The target is a bacterial DUF1993 domain-containing protein.

Target sequence: MSLTAYELSAGVFIRGLSNLKAQLMKAEAHAVASGGGESALLDARLSEEGRMQGAASDSPGDLHRYTLAAQVHWAAEGARLAMTQLLGAPRVPAASDARSFAELYQRLDATMSYLRDLVPGDLEAGLEREIVMEHRRGSMRSSGHQFLVAFAIPHFYYHVTAAYGILRNQGVRLTMGDFLGNWGAS

Starting binder sequence: SDEDDKKIAKLRILQAYVNFKIVLVYEKMEATDDDEEEDKLLEEFKELMKIADIIMKAIEKLQS

Co-folded model of the target and the binder:
Amino acid sequence: MSLTAYELSAGVFIRGLSNLKAQLMKAEAHAVASGGGESALLDARLSEEGRMQGAASDSPGDLHRYTLAAQVHWAAEGARLAMTQLLGAPRVPAASDARSFAELYQRLDATMSYLRDLVPGDLEAGLEREIVMEHRRGSMRSSGHQFLVAFAIPHFYYHVTAAYGILRNQGVRLTMGDFLGNWGAS
Amino acid sequence: SDEDDKKIAKLRILQAYVNFKIVLVYEKMEATDDDEEEDKLLEEFKELMKIADIIMKAIEKLQS
Repeated sequence: MSLTAYELSAGVFIRGLSNLKAQLMKAEAHAVASGGGESALLDARLSEEGRMQGAASDSPGDLHRYTLAAQVHWAAEGARLAMTQLLGAPRVPAASDARSFAELYQRLDATMSYLRDLVPGDLEAGLEREIVMEHRRGSMRSSGHQFLVAFAIPHFYYHVTAAYGILRNQGVRLTMGDFLGNWGAS
Repeated sequence: SDEDDKKIAKLRILQAYVNFKIVLVYEKMEATDDDEEEDKLLEEFKELMKIADIIMKAIEKLQS
């Protein structure tokens, strides 16, 4: 039995987002237990260098500039936008504005609901279609398959991994099992 | 074959590197306000995407 376009795209994102949500629930429990507050976790970054340099830093790798909240936002929004692009819709990103774990859960749940409702047949056509990534200075073109494999999935896990790293740096007890989740849903 | 499997493994390591580089270049493009730097990064992004396509097609050929 071969894997479907849905399983390789939306299915991948749903699993990663579900695991990310479970990690955040542990983070919220940690904040309650430690008395440190949710704002301290949501505003945490991978490194002090990112905070001191700010958003205008010329350093490669913007991983260090994003807060936990922003990493979670861009993981979820990146997954949603990837699927809308495969379906031929314009890329219109939402702003990162969550200020609580509850708001992050709402974003994650809404994104997973959107992904679950996608029609698998539409995604098969999307993998064959040319994707145009519009940018202020120009555009880039690739097949849907190339876009998914070379950009969308790596970009998703770039932010998921950053969120995981921030949480561990802040003392939240997460293991490899929390990151990988339950991959064997037979 | 075992030789094809070894080639595929090396290509997948290269693929992982290239894909990660694509994301780093993309994030840098999103962060910069310098038009000249942004133009250079966009061209680098396009070149990396072409390299990624070549790697993917090479793997597919070995699996066929």

None of these binders was made or tested, so every structure and binding effect here is a prediction.

## Glu38 to Tyr, Met49 to Phe

The predicted verdict on Glu38 to Tyr and Met49 to Phe, both in the binder's second helix: binding improved. Tyr38 gave up glutamate's salt bridge to target Arg136 and its contacts with His135, but hydrogen-bonded to the Arg136 backbone and stayed against Arg136 and Arg137. Phe49 kept methionine's contacts with target Met140, Gln146 and Ala150 and added Met133, Ser142 and Phe151. This variant became the parent sequence, the base for further changes.

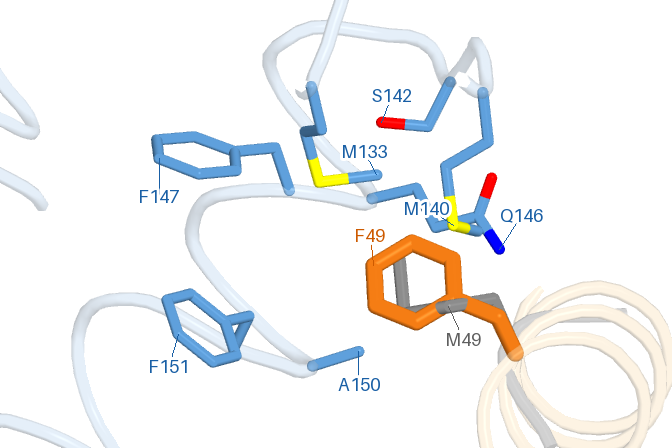
Met49 to Phe near target Met133, Met140 and Phe151, with the old side chain gray, the new one orange and target residues blue. Each close-up shows one of several predicted models, with close polar atoms joined by dashes; the text follows the consensus of the predictions, so the two can differ.

## Phe49 to Leu

The Phe49 to Leu variant was predicted to lose affinity. Of the ring's target partners, leucine kept only Met140, and binder Tyr38 lost its hydrogen bond to the target's Arg136 backbone. A short, branched side chain may fit this largely hydrophobic patch poorly. Phe49 stayed.

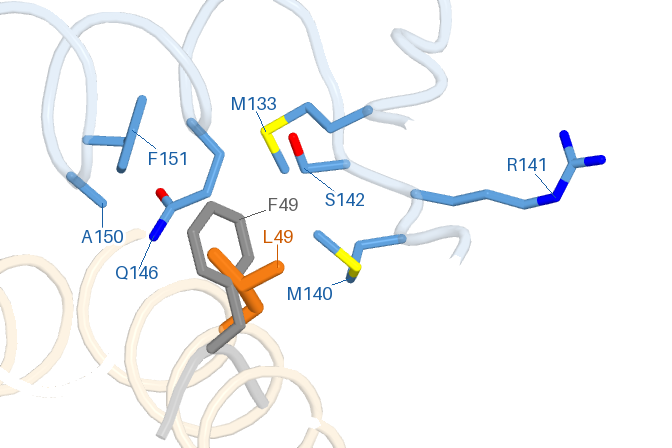
Phe49 to Leu beside target Met133, Met140, Gln146 and Phe151.

## Phe49 to Met

Consider Phe49 to Met, which left modelled binding about the same. Methionine kept only a backbone hydrogen bond to target Gln146, so the contacts do not explain why it fared better than leucine. Since this variant differed from the start only by Tyr38, the tyrosine probably supplied much of the earlier gain. The parent sequence retained Phe49.

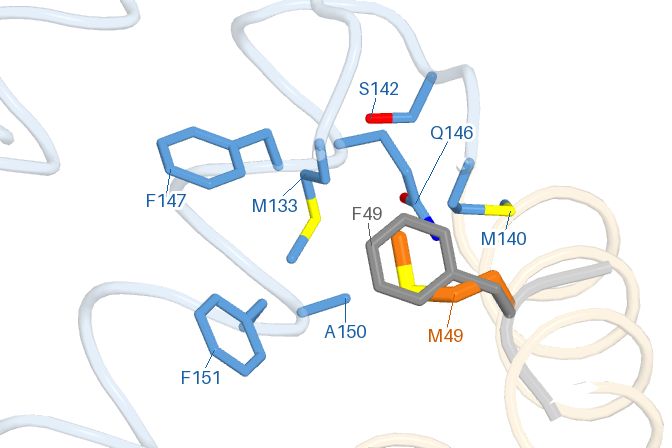
Phe49 to Met among target Met133, Met140, Ala150 and Phe151.

## Leu42 to Asp

For Leu42 to Asp, in the binder's second helix, the computed verdict was weaker binding. Leucine had rested against target His135 and Arg137, whereas aspartate only grazed His135. A negative charge near arginine looks attractive, but no salt bridge formed, suggesting that this loop is better served here by a nonpolar surface. Leu42 was kept.

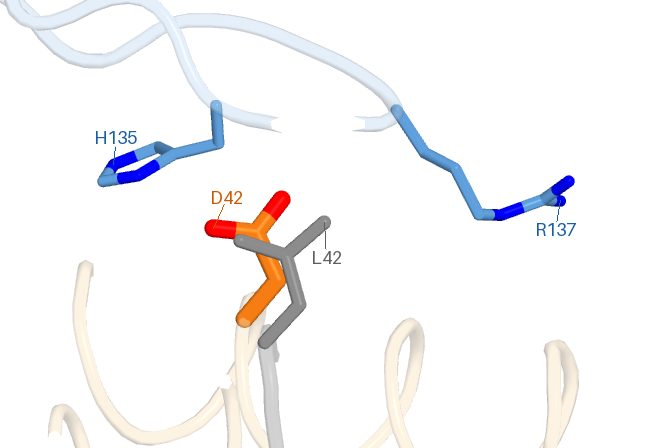
Leu42 to Asp next to target His135 and Arg137.

## Asp53 to Leu

The Asp53 to Leu variant was expected to match the affinity of the parent sequence. From the binder's second helix, both side chains leaned on target Gln146. The added hydrophobic bulk found no new partner, and the change was not adopted.

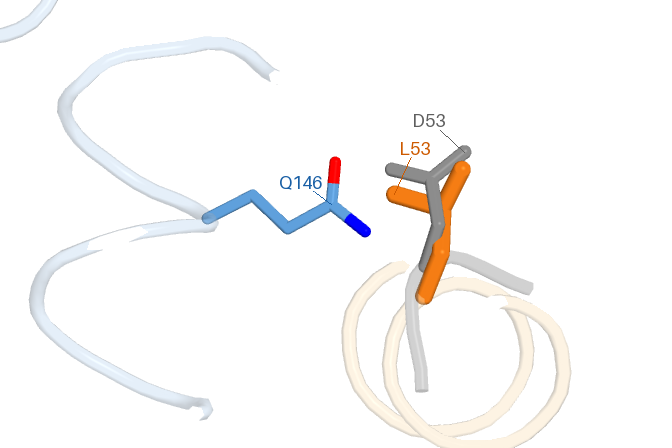
Asp53 to Leu alongside target Gln146.

## Phe45 to Leu

Take Phe45 to Leu, which made predicted binding far worse. The phenylalanine, in the binder's second helix, had sat against target Met140 and Phe151. The variant could not be placed on the target reliably, so there were no new contacts to compare. A broad ring probably anchors the binder between these sulfur-containing and aromatic side chains, and Phe45 stayed.

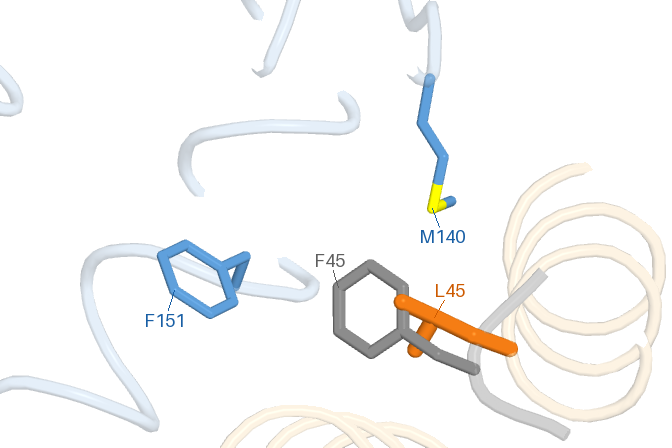
Phe45 to Leu by target Met140 and Phe151.

## Asp53 to Gln

The modelled verdict on Asp53 to Gln in the binder: little difference. Glutamine just brushed target Gln146, which aspartate had packed against. With acidic, hydrophobic and neutral polar residues faring alike, this position seemed to contribute little. The parent sequence was unchanged.

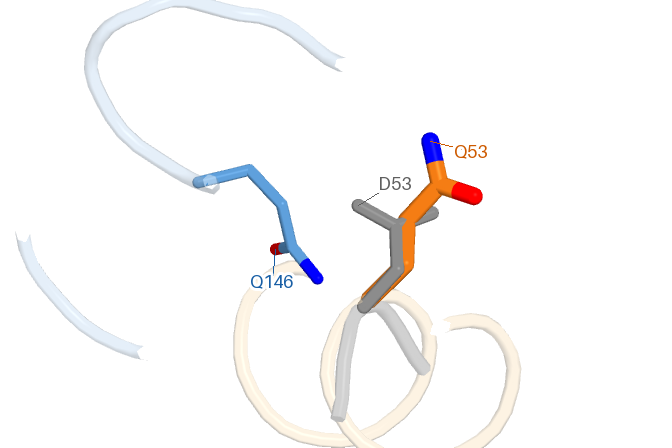
Asp53 to Gln near target Gln146.

## Glu27 to Lys

The Glu27 to Lys variant was predicted to gain affinity. This charge reversal in the binder's first helix gave up a salt bridge to target Arg65 and a hydrogen bond to Tyr66. Lysine still hydrogen-bonded to target His155 and His159 and touched Tyr158, and it now also packed against both histidines and Asp62. Its long, flexible chain may lie better along these rings, with the nearby aspartate perhaps welcoming its charge. Lys27 entered the parent sequence.

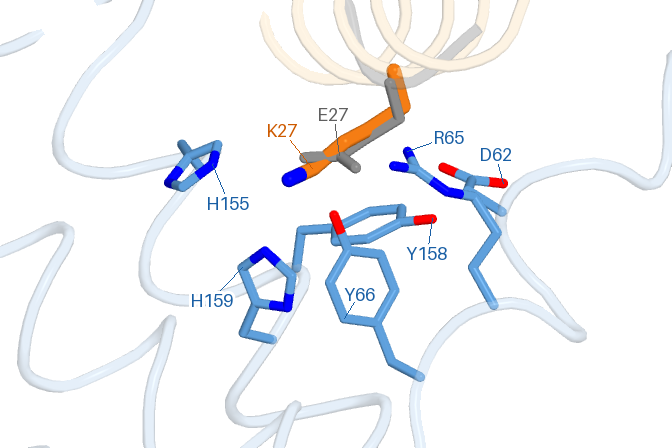
Glu27 to Lys among target Asp62, Arg65, His155, Tyr158 and His159.

## Met56 to Leu

Consider Met56 to Leu, which had little effect on computed binding. Late in the binder's second helix, leucine met target His145 and Gln146 just as methionine had. Either medium-sized nonpolar side chain appeared to suffice, and Met56 remained.

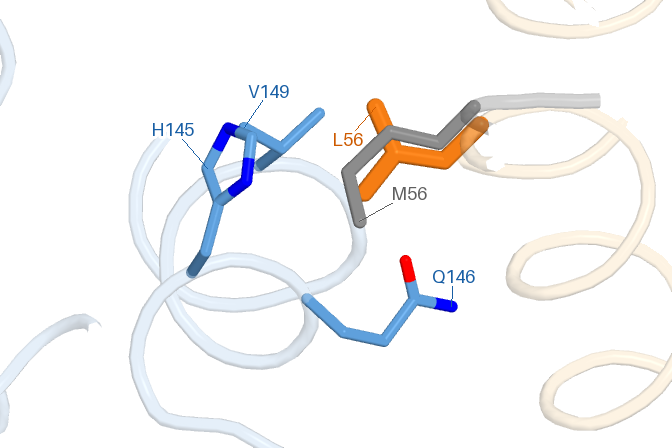
Met56 to Leu beside target His145, Gln146 and Val149.

## Tyr26 to Leu

On Tyr26 to Leu, in the binder's first helix, the predicted verdict was much weaker binding. Tyrosine had spanned target Phe151 and His155, but leucine reached only Phe151. Binder Leu24 also lost touch with target Tyr158, and binder Phe45 with Phe151. The ring likely both bridges two target aromatics and steadies the packing around it, so its loss would spread. Tyr26 stayed.

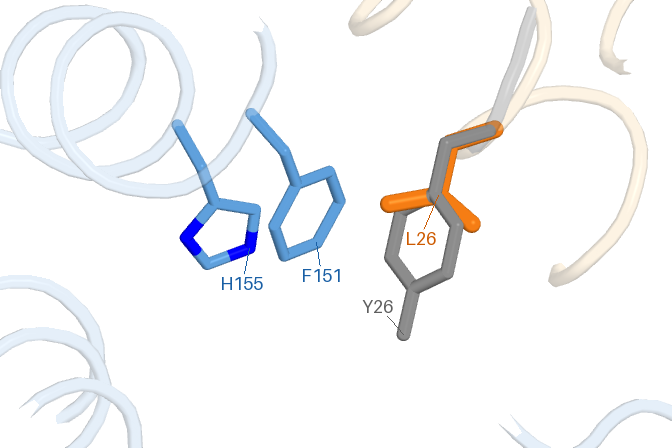
Tyr26 to Leu against target Phe151 and His155.

## Leu24 to Ile, Val25 to Ala, Asp53 to Gly

The variant combining Leu24 to Ile, Val25 to Ala and Asp53 to Gly was expected to bind more tightly. In the binder's first helix, Ile24 kept leucine's contact with target Tyr158 and added Gly61, while position 25 had no lasting target contact before or after. Gly53, like aspartate in the parent sequence, only skimmed target Gln146. A closer fit at position 24 is plausible, but no change was tried alone. All three were carried forward.

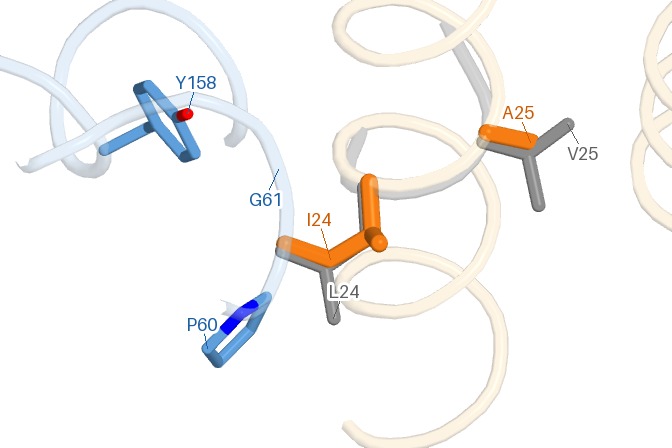
Leu24 to Ile and Val25 to Ala, with target Pro60, Gly61 and Tyr158.

## Lys27 to Arg, Tyr38 to Leu, Glu60 to Asp

Take Lys27 to Arg, Tyr38 to Leu and Glu60 to Asp, which together weakened modelled binding sharply. Arg27 formed a salt bridge with target Asp62 and a hydrogen bond with Tyr66, but abandoned His155 and His159. Leu38 still packed against the target's arginine loop, yet the hydrogen bonds to Arg136 from binder residues 29, 32 and 38 vanished. Near the binder's end, Asp60 lost a faint contact with target His145. Either set of lost hydrogen bonds could have mattered, and none of the changes was kept.

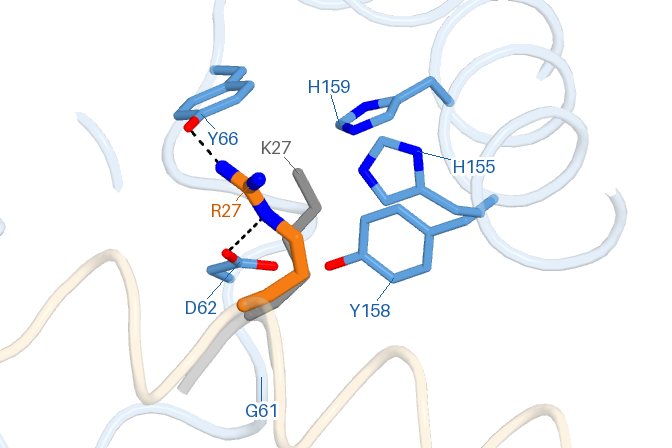
Lys27 to Arg amid target Asp62, Tyr66, His155 and His159.

## Phe49 to Leu, Ala52 to Asn

The computed verdict on Phe49 to Leu with Ala52 to Asn, both in the binder's second helix: far worse binding. Asn52 gained a hydrogen bond to target Gln146, which alanine had scarcely touched. Leu49, however, lost all the ring's packing and held only a backbone hydrogen bond to Gln146, while binder Tyr26 slipped off target His155. This echoed the earlier result for Leu49, though asparagine's share was unclear. Both changes were dropped.

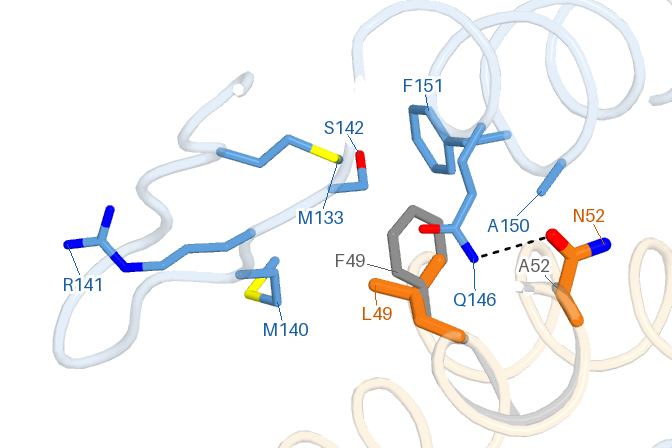
Phe49 to Leu and Ala52 to Asn near target Met140, Gln146 and Ala150.

## Asn19 to Tyr, Tyr38 to Lys

The variant with Asn19 to Tyr and Tyr38 to Lys was predicted to lose much of its affinity. In the binder's first helix, Tyr19 packed against target Val149, Ala150 and Pro154 but lacked asparagine's hydrogen bond to the Val149 backbone. Lys38 made no lasting target contact, possibly repelled by Arg136 and Arg137, and binder Met29 and Thr32 lost their hydrogen bonds to Arg136. Either change could have been responsible, and the parent sequence stood.

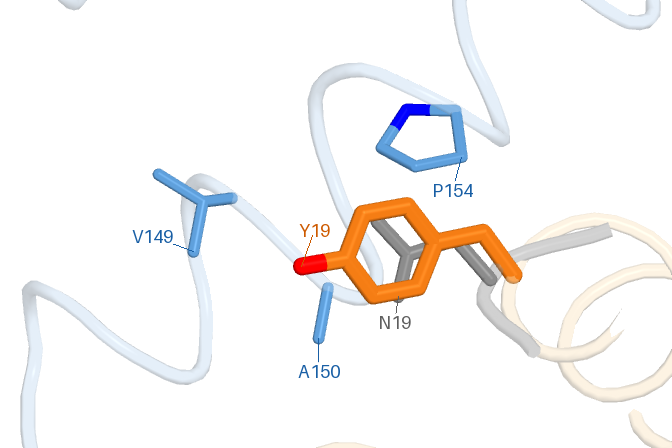
Asn19 to Tyr by target Val149, Ala150 and Pro154.

## Glu30 to Asp, Gly53 to Pro, Glu60 to Lys

Consider Glu30 to Asp, Gly53 to Pro and Glu60 to Lys, which jointly lowered predicted affinity. Asp30, in the binder's first helix, hydrogen-bonded to target His135 and Arg136, where glutamate had made only glancing contacts. But binder Tyr38 lost its hydrogen bond to Arg136, and binder Leu42 left His135 and Arg137. Pro53 pressed closer to target Gln146, though proline tends to distort helices, and Lys60 drifted from target His145. The cause could not be pinned on one change, and none was retained.

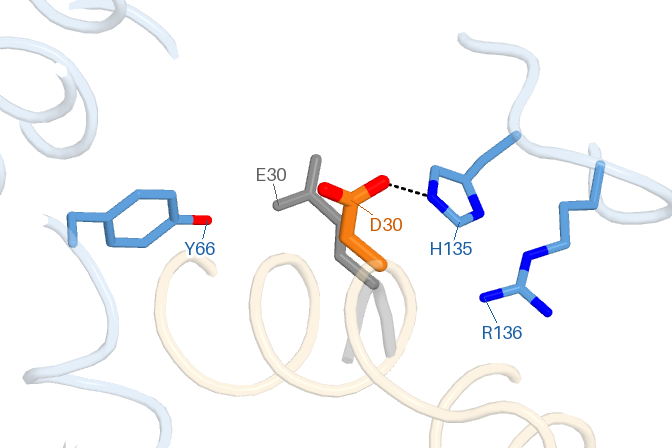
Glu30 to Asp near target Tyr66, His135 and Arg136.

## What the target wants

The best design carried Leu24 to Ile, Val25 to Ala, Glu27 to Lys, Glu38 to Tyr, Met49 to Phe and Asp53 to Gly. It was predicted to bind far better than the start, with a confidently modelled interface.

Final binder sequence: SDEDDKKIAKLRILQAYVNFKIVIAYKKMEATDDDEEYDKLLEEFKELFKIAGIIMKAIEKLQS

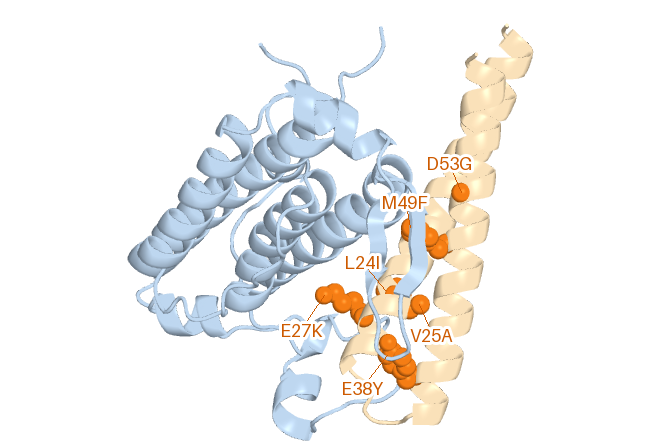
The final complex, with the target pale blue, the binder pale orange and side chains that differ from the start as orange spheres.

The predictions favor aromatic rings at binder positions 26 and 45, flanking target Phe151 and reaching His155 and Met140 respectively. Position 49 does well with phenylalanine or methionine. Along the target helix bearing His155, Tyr158 and His159, they favor lysine over glutamate at binder position 27, with a hydrophobic neighbor at 24. The best design also keeps binder Asn19 hydrogen-bonded to the target's Val149 backbone.

At the target's His135 to Arg137 loop, the predictions favor binder Tyr38 and a nonpolar Leu42, with binder Asp35 and Asp39 supplying salt bridges to Arg137. Binder positions 53 and 56 look more forgiving.

The changes to avoid, by these predictions, are leucine at 26, 45 or 49 and aspartate at 42. Replacing Tyr38 also looks risky, although that was only tried alongside other changes. New salt bridges and hydrogen bonds did not rescue variants that lost their existing hold on the target's histidines, hydrophobic patch or arginine loop.